# Refining an antibody against a helix-turn-helix protein

Our target was a helix-turn-helix DNA binding domain protein from Neferthenavirus. The site spanned helices, strands and loops, and mixed methionine, valine and tyrosine side chains with charged ones, many of them basic.

Target sequence: MNTAAPITSLRQLSDAQSHAIRSLGSVMKYRTATELELSGRTLMSLVELGLVEMKSYRVQSSNPRARVSNEPIIRSYRNSMAGYRLARKGL

Starting antibody Fv: VH: EVKLVESGGGLVQPGGSLKLSCATSGFTFSDSFMYWVRQNSEKRLEWVAFIPDDGVETFYADIVKGRFTISRDNAKNTLYLQMSRLKSEDTAMYYCTRLTSFRISRGQTTPAIADWGQGTLVTVSA VL: DIQMTQTTSSLSASLGDRVTISCRASQDVFNKLNWYQQKPDGTVKLLIFYASKLHSGVPSRFSGSGSGTDYSLTISNLEQEDIATYFCQQNDDFIGTFGGGTKLEIL

A model of the two together, with the target as the first chain:
Amino acid sequence: MNTAAPITSLRQLSDAQSHAIRSLGSVMKYRTATELELSGRTLMSLVELGLVEMKSYRVQSSNPRARVSNEPIIRSYRNSMAGYRLARKGL
Amino acid sequence: EVKLVESGGGLVQPGGSLKLSCATSGFTFSDSFMYWVRQNSEKRLEWVAFIPDDGVETFYADIVKGRFTISRDNAKNTLYLQMSRLKSEDTAMYYCTRLTSFRISRGQTTPAIADWGQGTLVTVSA
Amino acid sequence: DIQMTQTTSSLSASLGDRVTISCRASQDVFNKLNWYQQKPDGTVKLLIFYASKLHSGVPSRFSGSGSGTDYSLTISNLEQEDIATYFCQQNDDFIGTFGGGTKLEIL
Repeated sequence: MNTAAPITSLRQLSDAQSHAIRSLGSVMKYRTATELELSGRTLMSLVELGLVEMKSYRVQSSNPRARVSNEPIIRSYRNSMAGYRLARKGL
Repeated sequence: EVKLVESGGGLVQPGGSLKLSCATSGFTFSDSFMYWVRQNSEKRLEWVAFIPDDGVETFYADIVKGRFTISRDNAKNTLYLQMSRLKSEDTAMYYCTRLTSFRISRGQTTPAIADWGQGTLVTVSA
Repeated sequence: DIQMTQTTSSLSASLGDRVTISCRASQDVFNKLNWYQQKPDGTVKLLIFYASKLHSGVPSRFSGSGSGTDYSLTISNLEQEDIATYFCQQNDDFIGTFGGGTKLEIL
């Protein structure tokens, strides 16, 4: 059960957060922060508010080469149902 | 208690039209994302049309685009599906469904269909 | 488009058995995998969301597992009321697609 008060207005968000919600708009596909041209910090703050959904995956190296490489974690984002609602109703 | 009650199904000839309705209660309809899911004679489930809470945008499976129109009347808590130029492959049980956001971890949600109507049968036969 | 495959279309088992129903996605769906139960009367209910999370009111003998492209629904200690068809559904592209279903009959 969520105990946090729902966000029902863009006025409850920072300018960066509001911009991010509007940039995600009605597109329901996951996109990275780079693809969205948004700050990962801003997107994660919206995830904490339940307005953005995030998924992450580890890039699998296709090269077993001599140098050790880190497997980076990639995060991608889309509006949740609540975030979509704000993008449409919050102007 | 959530209720979704479909109506308007029936027997229709190819090329014909039908309008399905789904009367809802037990939740805030105007805040809900809805869609129609159908089950064909081979028992396969497939989404048909999707409408967010304000009804400004609508989304359709490719096989029904241009023939079906999803709509909603938030004042009457009712979802609609207008079907035109019906084909035999449109024969199916049509379910009114409601998406719900489920919490999976702190700050993370995922959608799933928690509420299904009983369905209304549409048969398209010469 | 993401295709969901349930290679077993029909399955028979005895009361008290443990059964496992498989579902494979054509690409990684990142645990965004739901399971639904359709009773013989056509009633459909959500059982599992996010691969392994049990929906409220669903008996604990149901469990979900898997990751990546391979997912499973397990029903332990089968009861008569478990006669149904079970569908998987991915929601990684939000709207989602369904598997073909697995019909469970009890001998």

Every structure and every change in binding described here was computed, and none was measured. Antibody residues are marked heavy or light, and the residues they touch belong to the target. Numbering runs sequentially along each chain.

## 1. Light Asp92Thr

We begin with light Asp92Thr, in CDR-L3. The aspartate lay against target Lys55 and formed a salt bridge with it, while its backbone hydrogen-bonded to Arg78.

Predicted affinity was lower, so the starting design remained the parent sequence. The variant could not be placed reliably on the target, but threonine has no charge, and losing the salt bridge was a plausible cost.

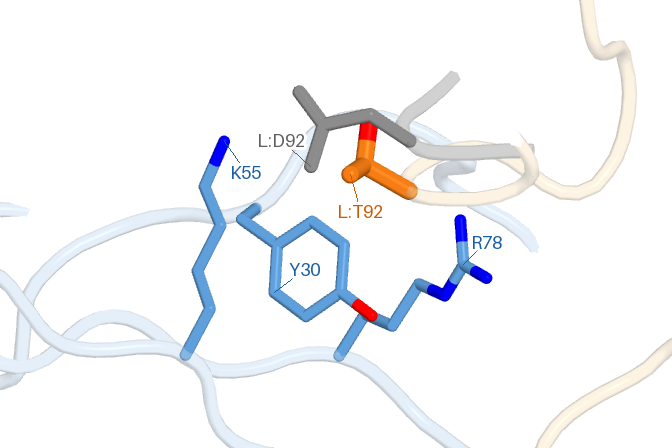
Light Asp92Thr, with the old side chain in gray, the new one in orange, and target Tyr30, Lys55 and Arg78 in blue. Here and below, any dashes link polar atoms that lie close in one sampled model; the discussion ignores those that don't recur across predictions.

## 2. Heavy Thr109Val

In CDR-H3, heavy Thr109Val replaced a threonine that hydrogen-bonded to target Glu53.

The swap was predicted to boost binding and was carried forward. Valine, similar in shape but with a methyl in place of the hydroxyl, gave up that bond and settled against Gly50. Glycine leaves its backbone exposed, which may have suited a compact nonpolar neighbor.

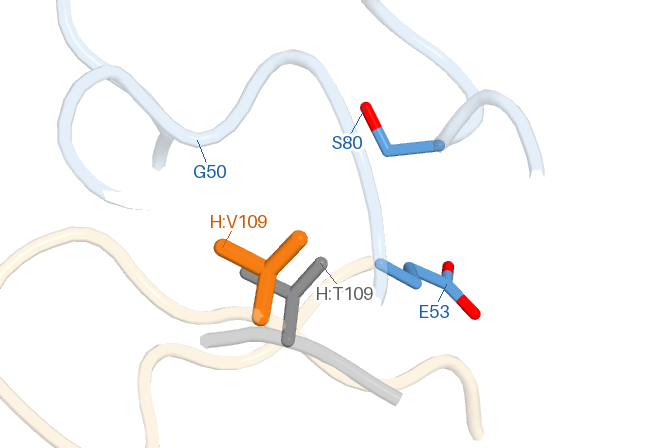
Heavy Thr109Val beside target Gly50, Glu53 and Ser80.

## 3. Light Phe94Tyr

Light Phe94Tyr added a hydroxyl to a CDR-L3 ring that rested on target Met28 in the parent sequence.

Predicted affinity rose, and the tyrosine stayed. It still touched Met28, lay against Arg78 and hydrogen-bonded to Glu53; elsewhere, heavy Asp54 gained contact with Tyr84. The likely benefit was a new polar bond at no cost to aromatic packing.

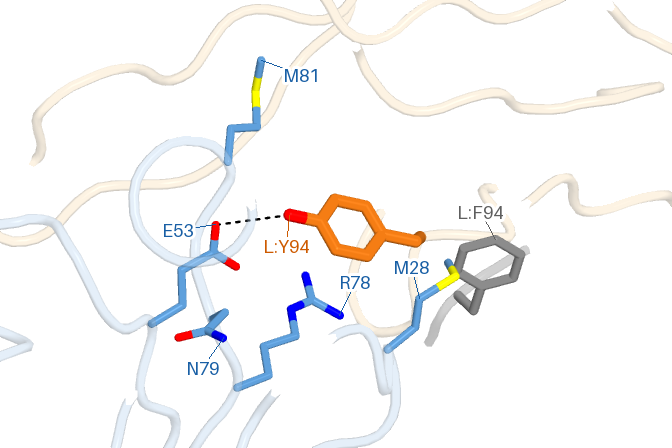
Light Phe94Tyr among target Met28, Glu53, Arg78 and Met81.

## 4. Heavy Glu57Asp

Heavy Glu57Asp shortened a CDR-H2 acid that, in the parent sequence, touched target Ser26 and hydrogen-bonded to it.

Predicted binding was essentially unchanged, and glutamate was retained. The aspartate bonded to Tyr84 instead, while heavy Asp54 lost both its hydrogen bond and its packing there. One acid seemed merely to have taken over from another.

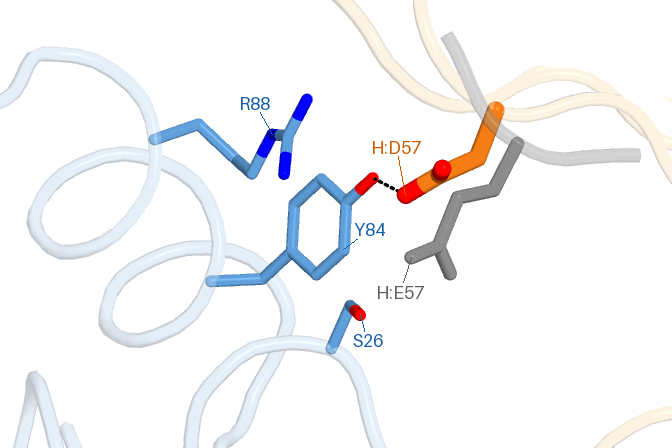
Heavy Glu57Asp with target Ser26, Tyr84 and Arg88.

## 5. Heavy Pro52Phe

In the same loop, heavy Pro52Phe replaced a proline that leaned on target Tyr84.

This variant had higher predicted affinity and became the parent sequence. Phenylalanine kept the Tyr84 contact and also reached Ser26 and Met28. Its larger ring probably buried more surface by spanning a target helix and the neighboring loop.

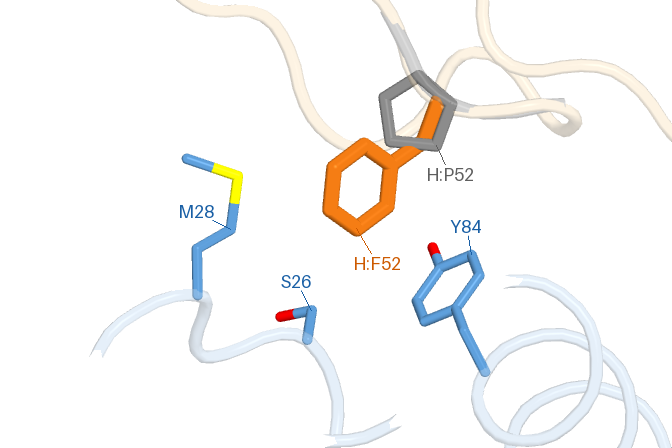
Heavy Pro52Phe near target Ser26, Met28 and Tyr84.

## 6. Heavy Val56Ala

Heavy Val56Ala trimmed a CDR-H2 side chain that only grazed target Tyr84 and Arg88.

The swap was predicted to boost binding, and it was kept. Alanine made equally little contact, but heavy Phe33, heavy Phe52 and light Tyr94 all now met Val27. The gain therefore looked indirect: less bulk here may have let those rings seat more closely.

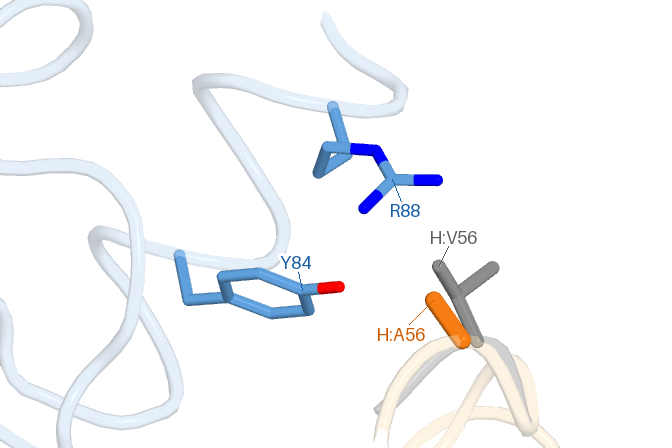
Heavy Val56Ala with target Tyr84 and Arg88.

## 7. Heavy Gln108Asp

Back in CDR-H3, heavy Gln108Asp changed a glutamine that lay against target Val47.

Predicted affinity fell, and the swap was dropped. Aspartate still touched Val47, so the contacts alone did not explain the result. Placing a charge against a nonpolar side chain may have cost more in lost hydration than the neutral amide did.

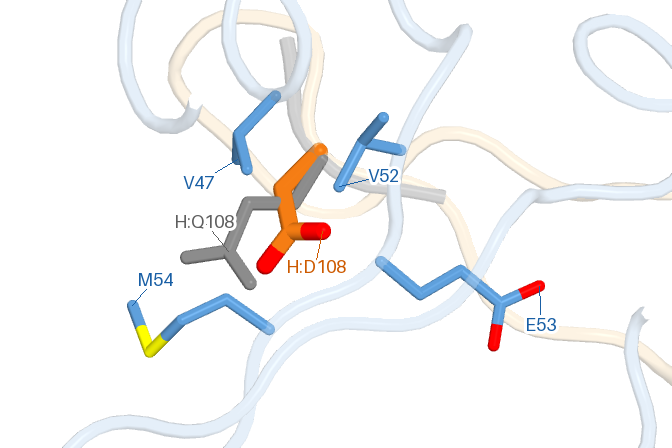
Heavy Gln108Asp beside target Val47, Val52, Glu53 and Met54.

## 8. Heavy Phe52Asn

Heavy Phe52Asn put a small amide in place of the ring that covered target Ser26, Val27, Met28 and Tyr84.

This was predicted to diminish binding sharply, so phenylalanine stayed. Asparagine touched Tyr84 and hydrogen-bonded to it but no longer reached the loop. Heavy Asp54 also lost its packing on Tyr84, and heavy Arg106 its salt bridge to Glu48. A hydrogen bond apparently could not replace broad aromatic contact.

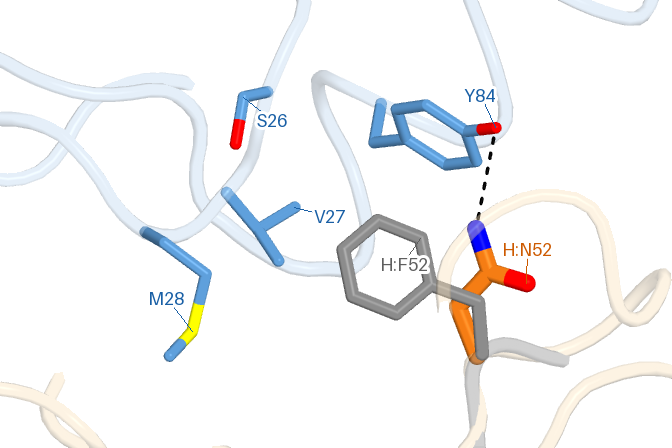
Heavy Phe52Asn among target Ser26, Val27, Met28 and Tyr84.

## 9. Heavy Arg103Tyr

Heavy Arg103Tyr exchanged a CDR-H3 arginine that just brushed target Leu49.

Predicted affinity was far lower, and the parent sequence stood. Tyrosine found no consistent contact, and the antibody's rings lost their hold on Val27. The local contacts hardly explained so large an effect; arginine may have supported the loop's shape or offered a useful charge near target Glu48.

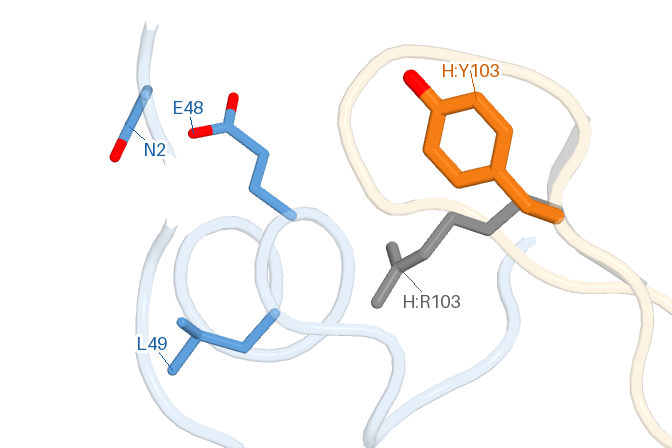
Heavy Arg103Tyr with target Asn2, Glu48 and Leu49.

## 10. Heavy Glu57Asp

Heavy Glu57Asp came up again, now alongside heavy Phe52 and heavy Ala56. The glutamate still hydrogen-bonded to target Ser26.

This time the swap was predicted to diminish binding, and it was discarded. Aspartate again turned to Tyr84, and although light Lys32 gained packing on Tyr30, the aromatic contacts with Val27 disappeared. The earlier parent sequence had no such contacts to lose, which may explain why the same swap fared differently.

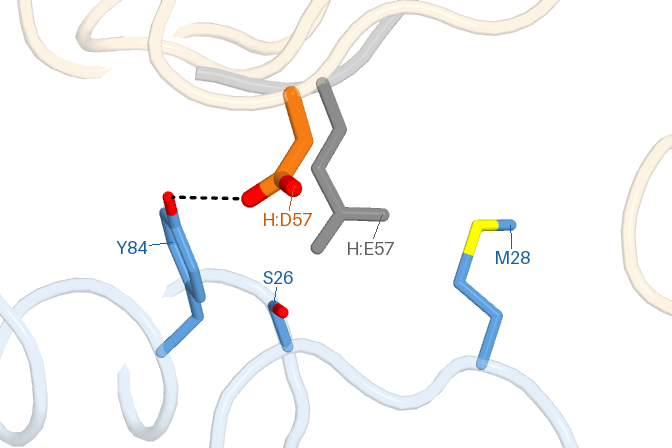
Heavy Glu57Asp near target Ser26, Met28 and Tyr84.

## 11. Heavy Ser30Ala

In CDR-H1, heavy Ser30Ala removed the hydroxyl from a serine whose backbone hydrogen-bonded to target Lys89.

Predicted affinity stayed about level, and serine remained. Alanine held no stable contact with the target, which suggested that the backbone bond had contributed little.

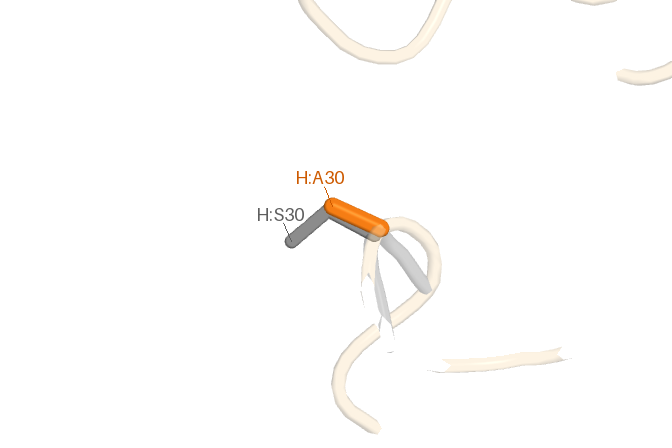
Heavy Ser30Ala, with no target residue near enough to be drawn.

## 12. Heavy Val109Ile

Heavy Val109Ile added a single carbon to the side chain resting on target Gly50.

Predicted affinity dropped steeply, so valine was retained. Isoleucine touched both Gly50 and Glu53, and new contacts elsewhere included a hydrogen bond from heavy Gln108 to the Met54 backbone. However, heavy Asp31 lost its salt bridge to Lys89, and heavy Phe33 and heavy Phe52 left Val27. Extra bulk in a snug spot probably shifted the wider interface.

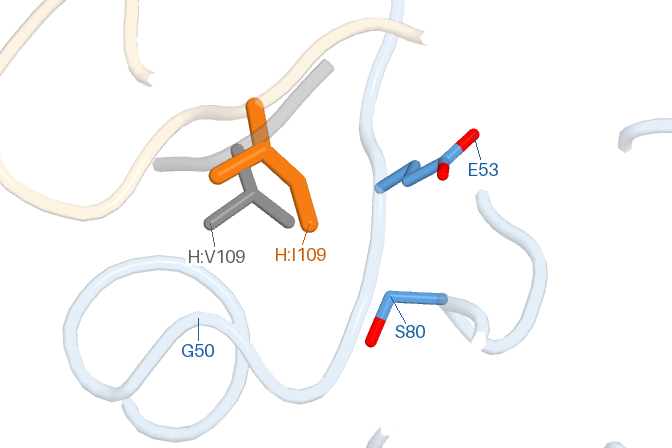
Heavy Val109Ile beside target Gly50, Glu53 and Ser80.

## 13. Light Tyr94Phe

Light Tyr94Phe reversed an earlier swap. By now the tyrosine touched target Val27, Met28, Arg78 and Met81 and hydrogen-bonded to Glu53.

The reversal was predicted to diminish binding and was not adopted. Phenylalanine kept only Met28, while the heavy chain lost its Val27 contacts and its salt bridge to Glu48. Both directions of this swap thus suggested that the hydroxyl anchored the ring.

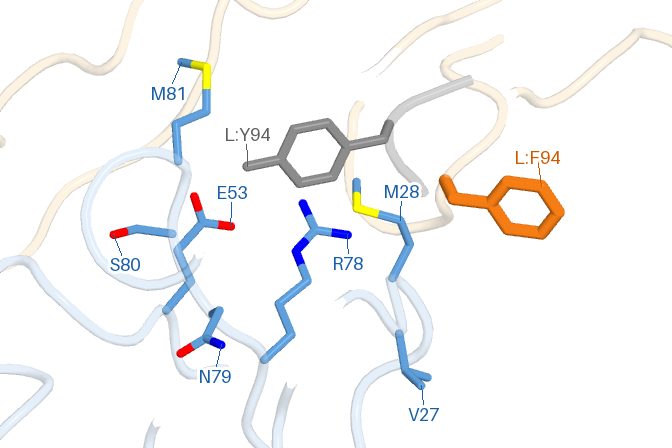
Light Tyr94Phe among target Val27, Met28, Glu53, Arg78 and Met81.

## 14. Heavy Ser101Ile

Heavy Ser101Ile enlarged a CDR-H3 residue that made only glancing contact with target Met81.

The variant's predicted affinity was much lower, and serine stayed. No dependable bound arrangement emerged, so contacts could not tell us why. A bulky, branched side chain may have disturbed the loop.

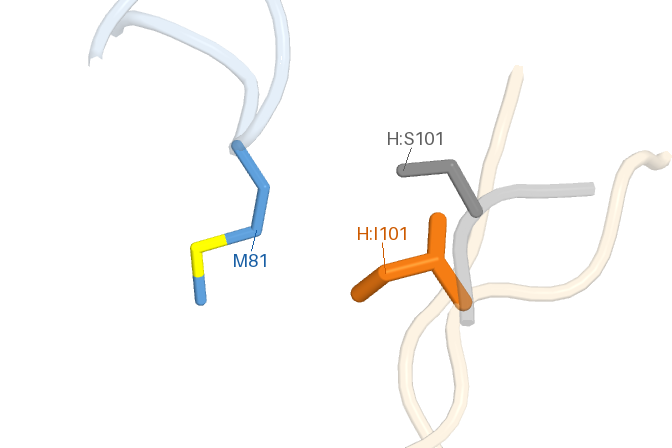
Heavy Ser101Ile near target Met81.

## 15. Heavy Asp53Leu

Heavy Asp53Leu replaced a CDR-H2 acid that, in the parent sequence, scarcely reached target Tyr84 and Arg85.

Predicted affinity was lower, and aspartate was kept. Leucine lay against Tyr84, Arg85 and Lys89, yet the aromatic contacts with Val27 were lost. The added packing probably failed to repay that loss and the removal of a negative charge beside a basic helix.

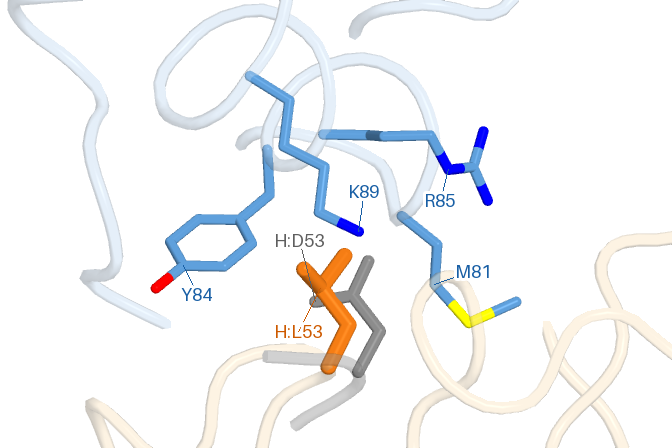
Heavy Asp53Leu with target Met81, Tyr84, Arg85 and Lys89.

## What the predictions favored

The best design carried heavy Pro52Phe + heavy Val56Ala + heavy Thr109Val + light Phe94Tyr. Its predicted affinity was far higher than that of the starting antibody, and its interface was modelled with moderate confidence.

Final sequence: VH: EVKLVESGGGLVQPGGSLKLSCATSGFTFSDSFMYWVRQNSEKRLEWVAFIFDDGAETFYADIVKGRFTISRDNAKNTLYLQMSRLKSEDTAMYYCTRLTSFRISRGQVTPAIADWGQGTLVTVSA VL: DIQMTQTTSSLSASLGDRVTISCRASQDVFNKLNWYQQKPDGTVKLLIFYASKLHSGVPSRFSGSGSGTDYSLTISNLEQEDIATYFCQQNDDYIGTFGGGTKLEIL

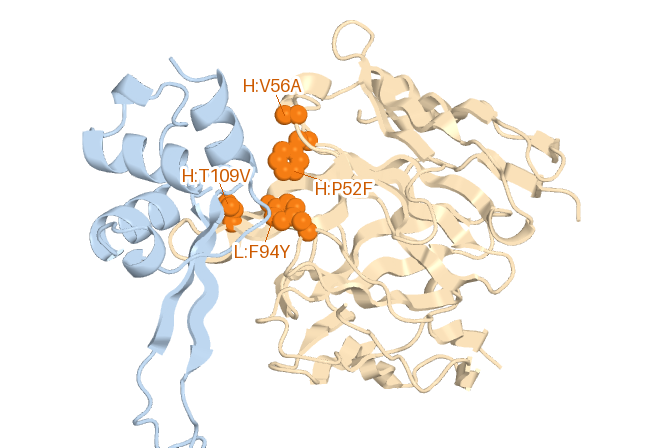
The whole final complex, with the target in pale blue, the antibody in pale orange and the side chains that differ from the start as orange spheres.

So what did this target want? The predictions favored aromatic rings over its Val27, Met28, Met81 and Tyr84: phenylalanine at heavy 52, and tyrosine at light 94, with a hydroxyl for target Glu53. Heavy Phe33, Phe50, Phe59 and Leu99 shared that surface, though they were never varied.

Around this core, the models favored complementary charges. Light Asp92 paired with target Lys55, and heavy Asp53 sat near the basic helix. At untested positions, heavy Asp31 and heavy Asp54 engaged that helix's Arg85, Arg88 and Lys89, and heavy Arg106 met Glu48. Elsewhere on the heavy chain, the preferred residues were compact at 56, 101 and 109, with glutamate at 57, arginine at 103 and neutral glutamine at 108.

The predictions argued against extra bulk at heavy 101 or 109, a small polar residue at heavy 52, an acid at heavy 108, and removing the charge at light 92, heavy 53 or heavy 103. Above all, they favored preserving the aromatic packing on target Val27: every variant that lost it had lower predicted affinity, whatever contacts it gained.